User: The target is a coiled coil domain-containing protein from Cyanophyceae, and the binder is a nanobody. How does the starting design sit?

Target: MMSTQTSMTSQIKQKSVEQKQAYEAKVKAQFEQLNAQIDELKAKAKQAKAEAAVKYESALEELYARRDATQLKLEELQQAGEDAWMELQSGFEKAWNELAQSFDNALKKLQ

Starting nanobody: QVQLQESGGGLVQAGGSLRLSCAASGNISSINQMGWYRQAPGKEREFVAAILSDGTTIYADSVKGRFTISRDNAKNTVYLQMNSLKPEDTAVYYCASNAGFYWGQGTQVTVSS

Predicted complex (target, then binder):
């Protein structure tokens, strides 16, 4: 009885670890790619004339704040145990969606 | 979850045109922008074009004037019209949403001289 339940618990735990690792690898790669685009946008904004730079400054501050918040959520997810990470997944994705909106706003101001 | 499915890739001669499509399905209410990225062999994935939730379009400098992004909200589908294609446009083209959180599997575009 106990050995069967222990074996099933071990199989469930192994599957959850594999799912967590796959999710983490995917979103980490996607976040690195978005960070590269943010760095490119920052470099473009630094070359803008002073009048235009005032327009971008608030949008860039919001963008960096959202990036930092998303990084913190990713770190929370990475530190979570196999039992808790799926609940943190929705908070990370919400932070990402807010970051995406800030990125869109920054892109619009550079057009 | 959101699923993105690209279509329309293929082989075309330089100077020719292709139209890519990307259909979104699943939790559509979570999508706030859609766009296209591309990755050539040995290079990093690069931004091509996006259409924002308010209809604003954004293009990489390398494709401005040649590529046009558009959206059919009734079909939850985004299109990339690619004109005046060059060999340098050869890549796997990926549909993406929410600044690259959701990705399609990609469609190959090959431009021959």

Reply: It lies against a largely helical surface. Numbering each chain sequentially, without an antibody scheme, CDR3 meets the target around Gln30, Leu34 and Phe92 to Phe103, while CDR2 covers Asp104 to Gln111. The binder's Gln33 and Tyr37 hydrogen-bond to target Asp104 and Gln37, respectively. All structures and outcomes here are computed, with no experimental check.

User: What does Ser53→Gln do in the binder's CDR2?

Reply: Predicted binding is about the same. Neither side chain makes lasting contact with the target, and the starting design remains the baseline.

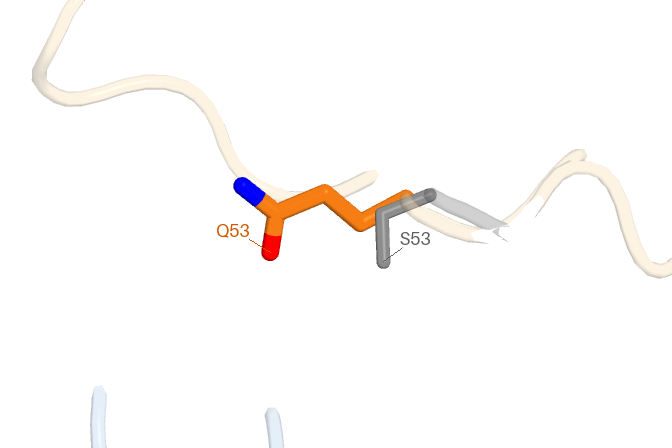
Ser53→Gln has no target residue near enough to draw; close-ups show old side chains in gray, new ones in orange and target residues in blue. Here and below, any dashes link polar atoms that lie close in one sampled model; some don't hold up in repeat predictions, and the text doesn't count them.

User: And Leu52→Asp with Gly100→Gln?

Reply: Predicted binding is far weaker, with no reliable pose. Leu52 rests against target Asp104 and Lys108, so an aspartate might be repelled by Asp104. Gly100, in CDR3, only grazes target Gln30 and Trp96. Either change could be responsible, and neither is kept.

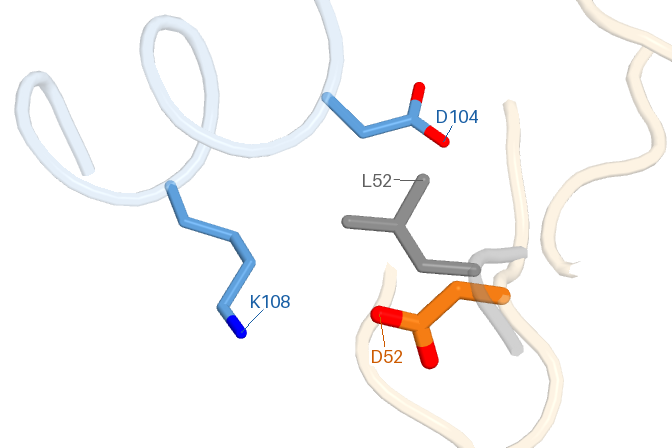
Leu52→Asp, overlaid on the earlier pose, with target Asp104 and Lys108.

User: What about Thr56→Val and Ala99→Gly?

Reply: The pair makes predicted binding much weaker and is dropped. Thr56 leans on target Lys108, and Ala99 sits against target Leu34, Ala100 and Phe103. Glycine may leave that hydrophobic patch uncovered, though the uncertain pose prevents confirming this.

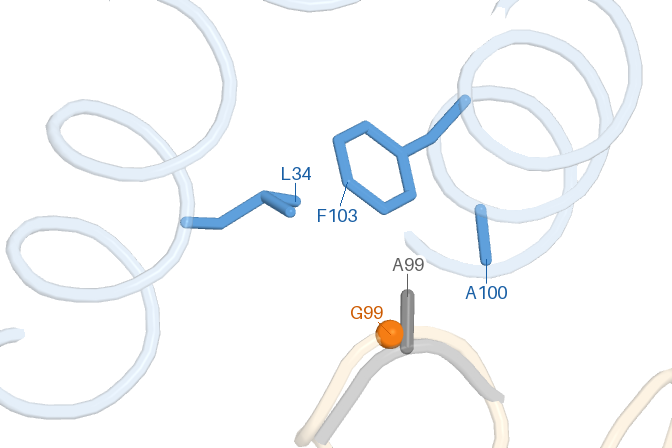
Ala99→Gly with target Leu34, Ala100 and Phe103.

User: How does Ala99→Val fare?

Reply: Predicted binding is stronger, and this becomes the baseline. Valine touches the same target residues, Leu34, Ala100 and Phe103, so its extra methyl groups probably fill the space between them more snugly.

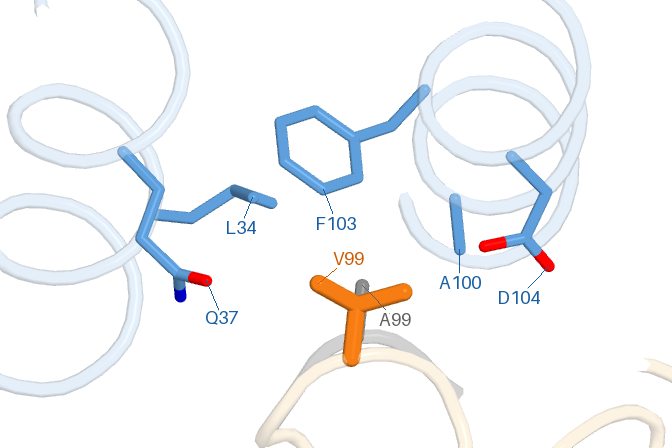
Ala99→Val amid target Leu34, Gln37, Ala100, Phe103 and Asp104.

User: Asn32→Thr with Leu52→Phe?

Reply: This design has far weaker predicted binding and no dependable placement, so it is set aside. Asn32, in CDR1, just brushes target Asn97 and Gln101. A ring at 52 may be too bulky beside target Asp104 and Lys108, but its effect isn't isolated.

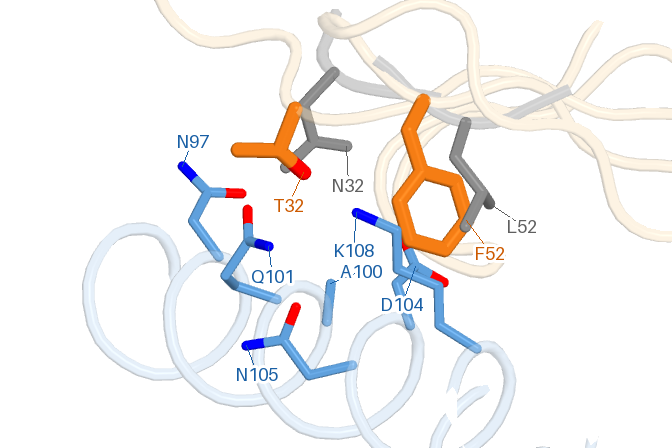
Asn32→Thr and Leu52→Phe near target Asn97, Gln101, Asp104 and Lys108.

User: What happens with Asp54→Asn and Phe101→Trp?

Reply: Predicted binding becomes much weaker, and the baseline stands. Asparagine lacks the charge behind Asp54's salt bridge to target Lys108. Phe101 nestles among target Val27, Phe92, Glu93 and Trp96, where tryptophan might not fit. No clear pose emerges to distinguish these explanations.

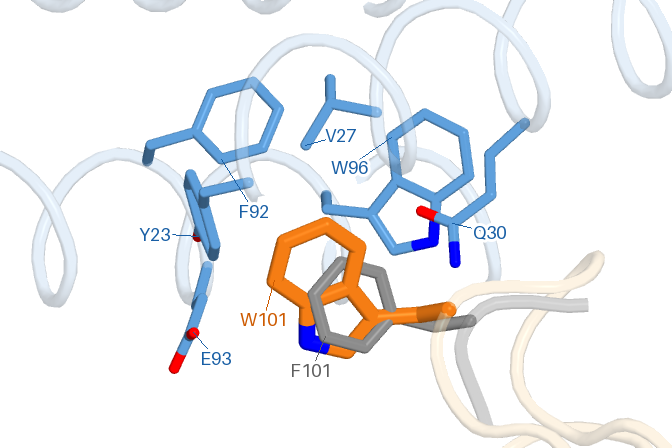
Phe101→Trp with target Val27, Gln30, Phe92, Glu93 and Trp96.

User: And Asn98→Arg plus Gly100→Leu?

Reply: Far weaker binding is predicted, without a settled pose, so both are discarded. Asn98 hydrogen-bonds to target Asn97 and, through backbone, to Trp96. Enlarging it and Gly100 together could crowd CDR3 against the helices.

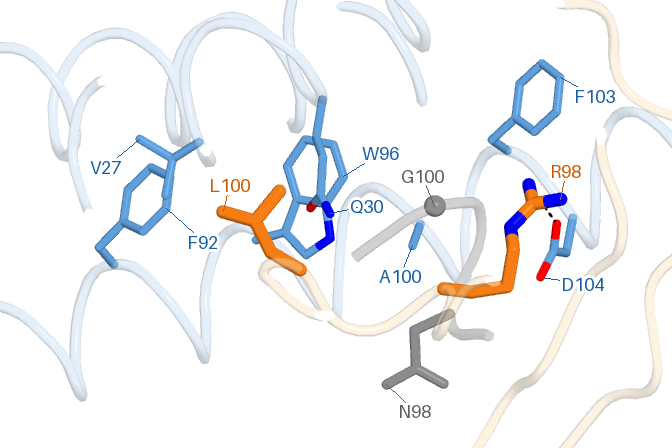
Asn98→Arg and Gly100→Leu near target Gln30, Trp96, Ala100 and Phe103.

User: What if Phe101→Trp comes with Ile58→Ser?

Reply: Predicted binding is much weaker, the pose is unresolved, and the baseline stays. Serine offers less surface where CDR2's Ile58 meets target Gln111. Trp101 is suspect after appearing in both of these losses, though never alone.

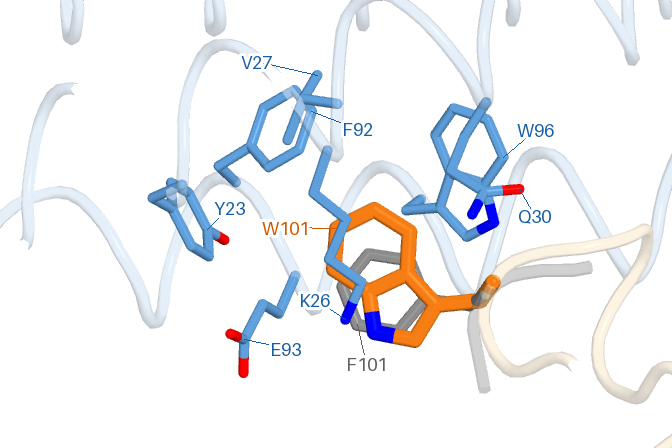
Phe101→Trp with target Val27, Gln30, Phe92, Glu93 and Trp96.

User: How does Ser53→Gln do on the Val99 baseline?

Reply: It leaves predicted binding essentially level. Position 53 still has no stable target contact, and serine stays.

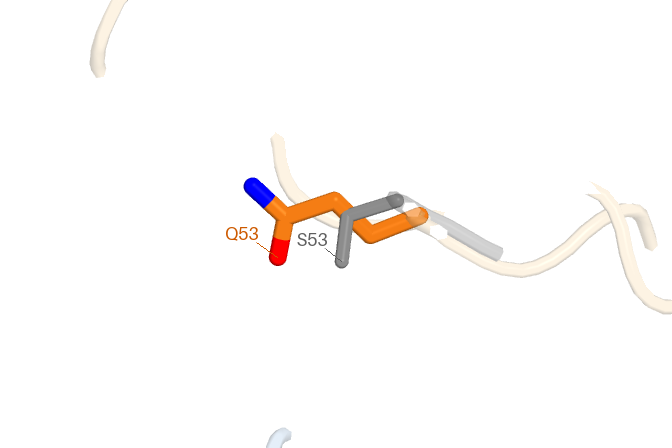
Ser53→Gln, with no target residue close enough to show.

User: Ile58→Phe together with Gly100→Leu?

Reply: The result is much weaker predicted binding, and neither carries forward. Ile58's contact with target Gln111 has no trustworthy new pose to be compared with. Every replacement of Gly100 so far accompanies a large loss, suggesting little room there.

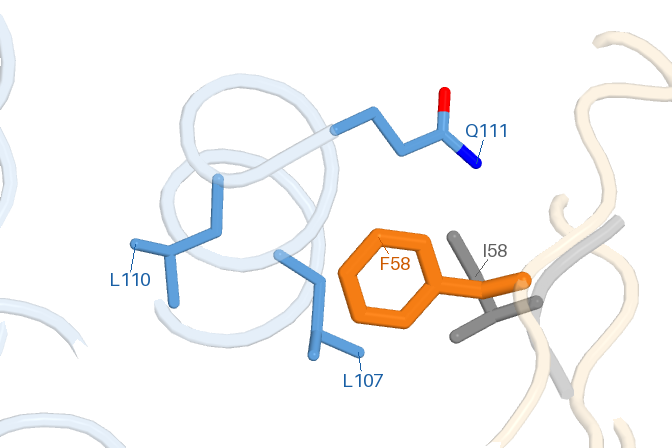
Ile58→Phe beside target Leu107, Leu110 and Gln111.

User: What about Asp54→Gln and Val99→Lys?

Reply: Predicted binding is far weaker, with no convincing pose, so the baseline holds. Glutamine gives up the salt bridge to target Lys108, while lysine brings a charge to the hydrophobic patch at target Leu34 and Phe103. Either could be costly.

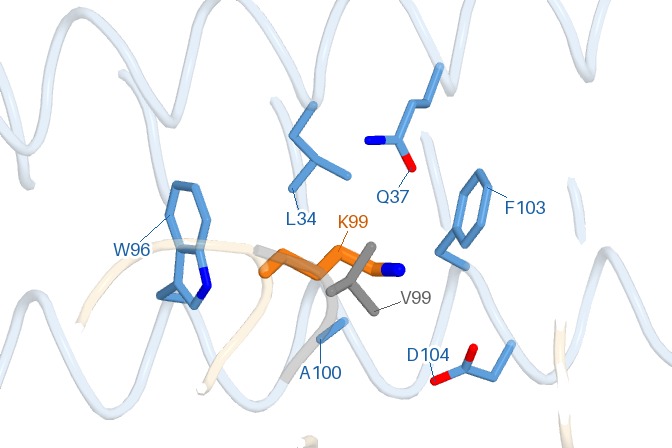
Val99→Lys amid target Leu34, Gln37, Trp96, Ala100, Phe103 and Asp104.

User: And Thr57→Leu with Phe101→Leu?

Reply: Stronger binding is predicted, making this the new baseline. Position 57 only skims target Gln111, before and after. Leu101 loses target Val27 and Phe92 but keeps Glu93, Trp96 and the backbone hydrogen bond to Gln30. The binder's Gly100 gains a backbone hydrogen bond to Gln30, and its Tyr102 a hydrogen bond to Glu93. The smaller leucine may let CDR3 settle better, although Leu57 could contribute.

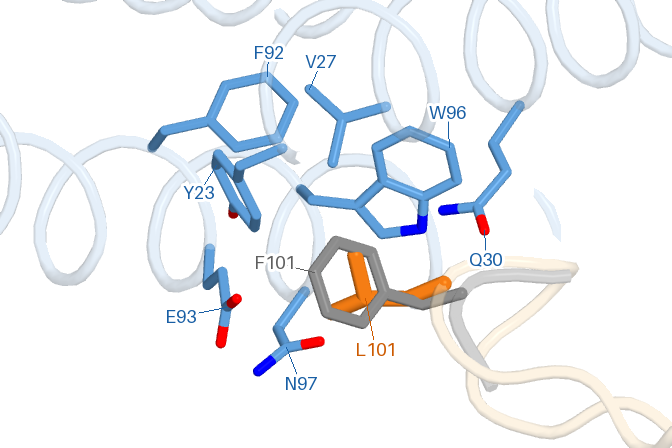
Phe101→Leu with target Val27, Gln30, Phe92, Glu93 and Trp96.

User: What do Leu52→Ile and Ile58→Phe do?

Reply: They make predicted binding stronger, and both join the baseline. Ile52 keeps leucine's contacts with target Asp104 and Lys108. Ile58 touches target Leu107 and Gln111 in the preceding baseline, whereas Phe58 also reaches Asp104 and Lys108. That broader coverage is a plausible reason, though the changes aren't separated. Phe58's earlier loss may therefore reflect its partner, Leu100, or the different background.

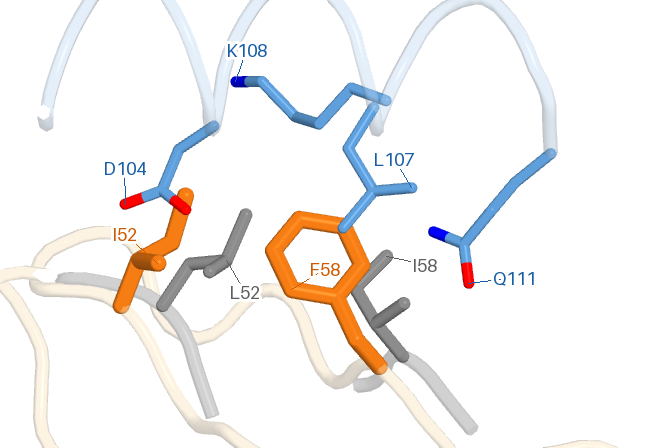
Leu52→Ile and Ile58→Phe against target Asp104, Leu107, Lys108 and Gln111.

User: Ile52→Tyr with Gly100→Asn?

Reply: Predicted binding turns far weaker, no firm pose is found, and the pair is dropped. Tyrosine may crowd target Asp104 and Lys108, and asparagine may disturb Gly100's backbone bond to target Gln30.

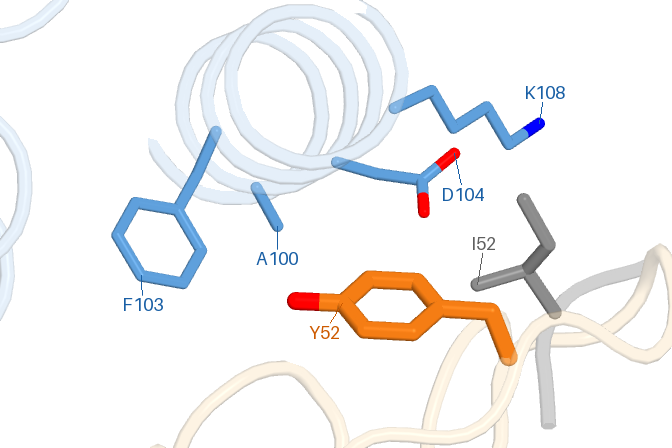
Ile52→Tyr near target Ala100, Phe103, Asp104 and Lys108.

User: How about Phe58→His?

Reply: Predicted binding is weaker, so Phe58 stays. Histidine retains target Leu107 but loses Asp104, Lys108 and Gln111. Its smaller, more polar ring seems to cover this surface less well.

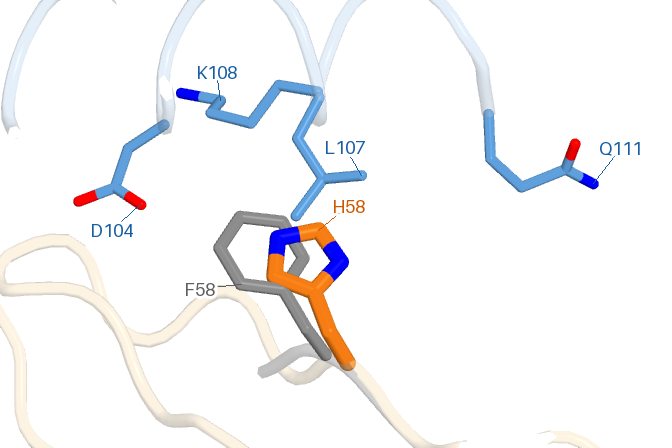
Phe58→His with target Asp104, Leu107, Lys108 and Gln111.

User: And Phe58→Tyr with Tyr102→Phe?

Reply: Much weaker binding is predicted, and neither is adopted. Tyr58 touches target Leu107 and Gln111 but no longer Asp104 or Lys108, and the binder's Ile52 and Thr56 also lose Lys108. Phe102 lacks the hydroxyl to bond with target Glu93. A new hydrogen bond from binder Asn32 to the backbone of target Asn97 apparently doesn't compensate.

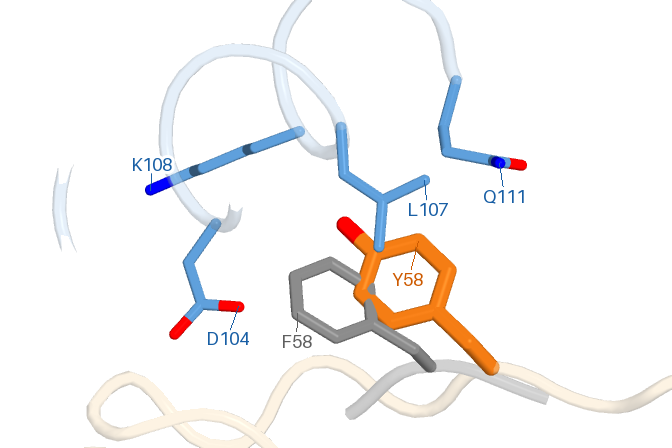
Phe58→Tyr with target Asp104, Leu107, Lys108 and Gln111.

User: Which design is best overall?

Reply: The one carrying Leu52→Ile, Thr57→Leu, Ile58→Phe, Ala99→Val and Phe101→Leu. Its predicted binding is far stronger than the starting design's, and its interface is modelled with confidence.

Final nanobody: QVQLQESGGGLVQAGGSLRLSCAASGNISSINQMGWYRQAPGKEREFVAAIISDGTLFYADSVKGRFTISRDNAKNTVYLQMNSLKPEDTAVYYCASNVGLYWGQGTQVTVSS

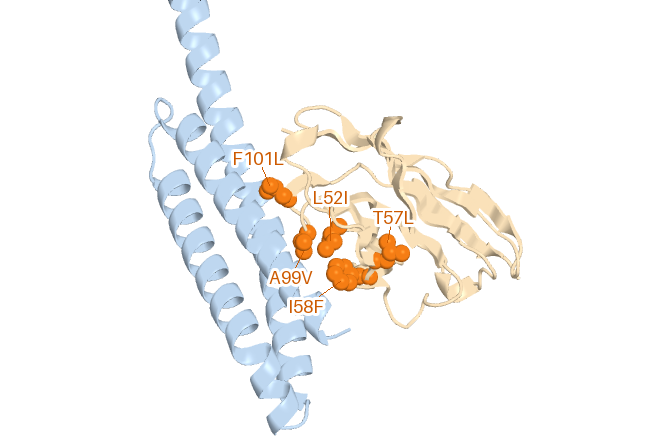
The whole final complex, with the target pale blue, the binder pale orange and the changed side chains as orange spheres.

User: What does this target want from a binder?

Reply: In CDR3, the predictions favor a compact hydrophobic residue at 99, such as valine, against target Leu34, Ala100 and Phe103. Around it, the best design has Asn98 bonding to target Trp96 and Asn97, Gly100 and Leu101 making backbone bonds to Gln30, and Tyr102 bonding to Glu93.

In CDR2, they favor an aliphatic residue at 52, phenylalanine at 58 across target Asp104 to Gln111, and Asp54 paired with target Lys108. Binder Gln33 and Tyr37 supply further hydrogen bonds but are never varied, while 53 accepts serine or glutamine.

The predictions discourage histidine at 58. Less certainly, since these come only in paired changes, they discourage rings or aspartate at 52, neutral amides at 54, serine or tyrosine at 58, arginine at 98, glycine or lysine at 99, replacing Gly100, tryptophan at 101 and removing Tyr102's hydroxyl.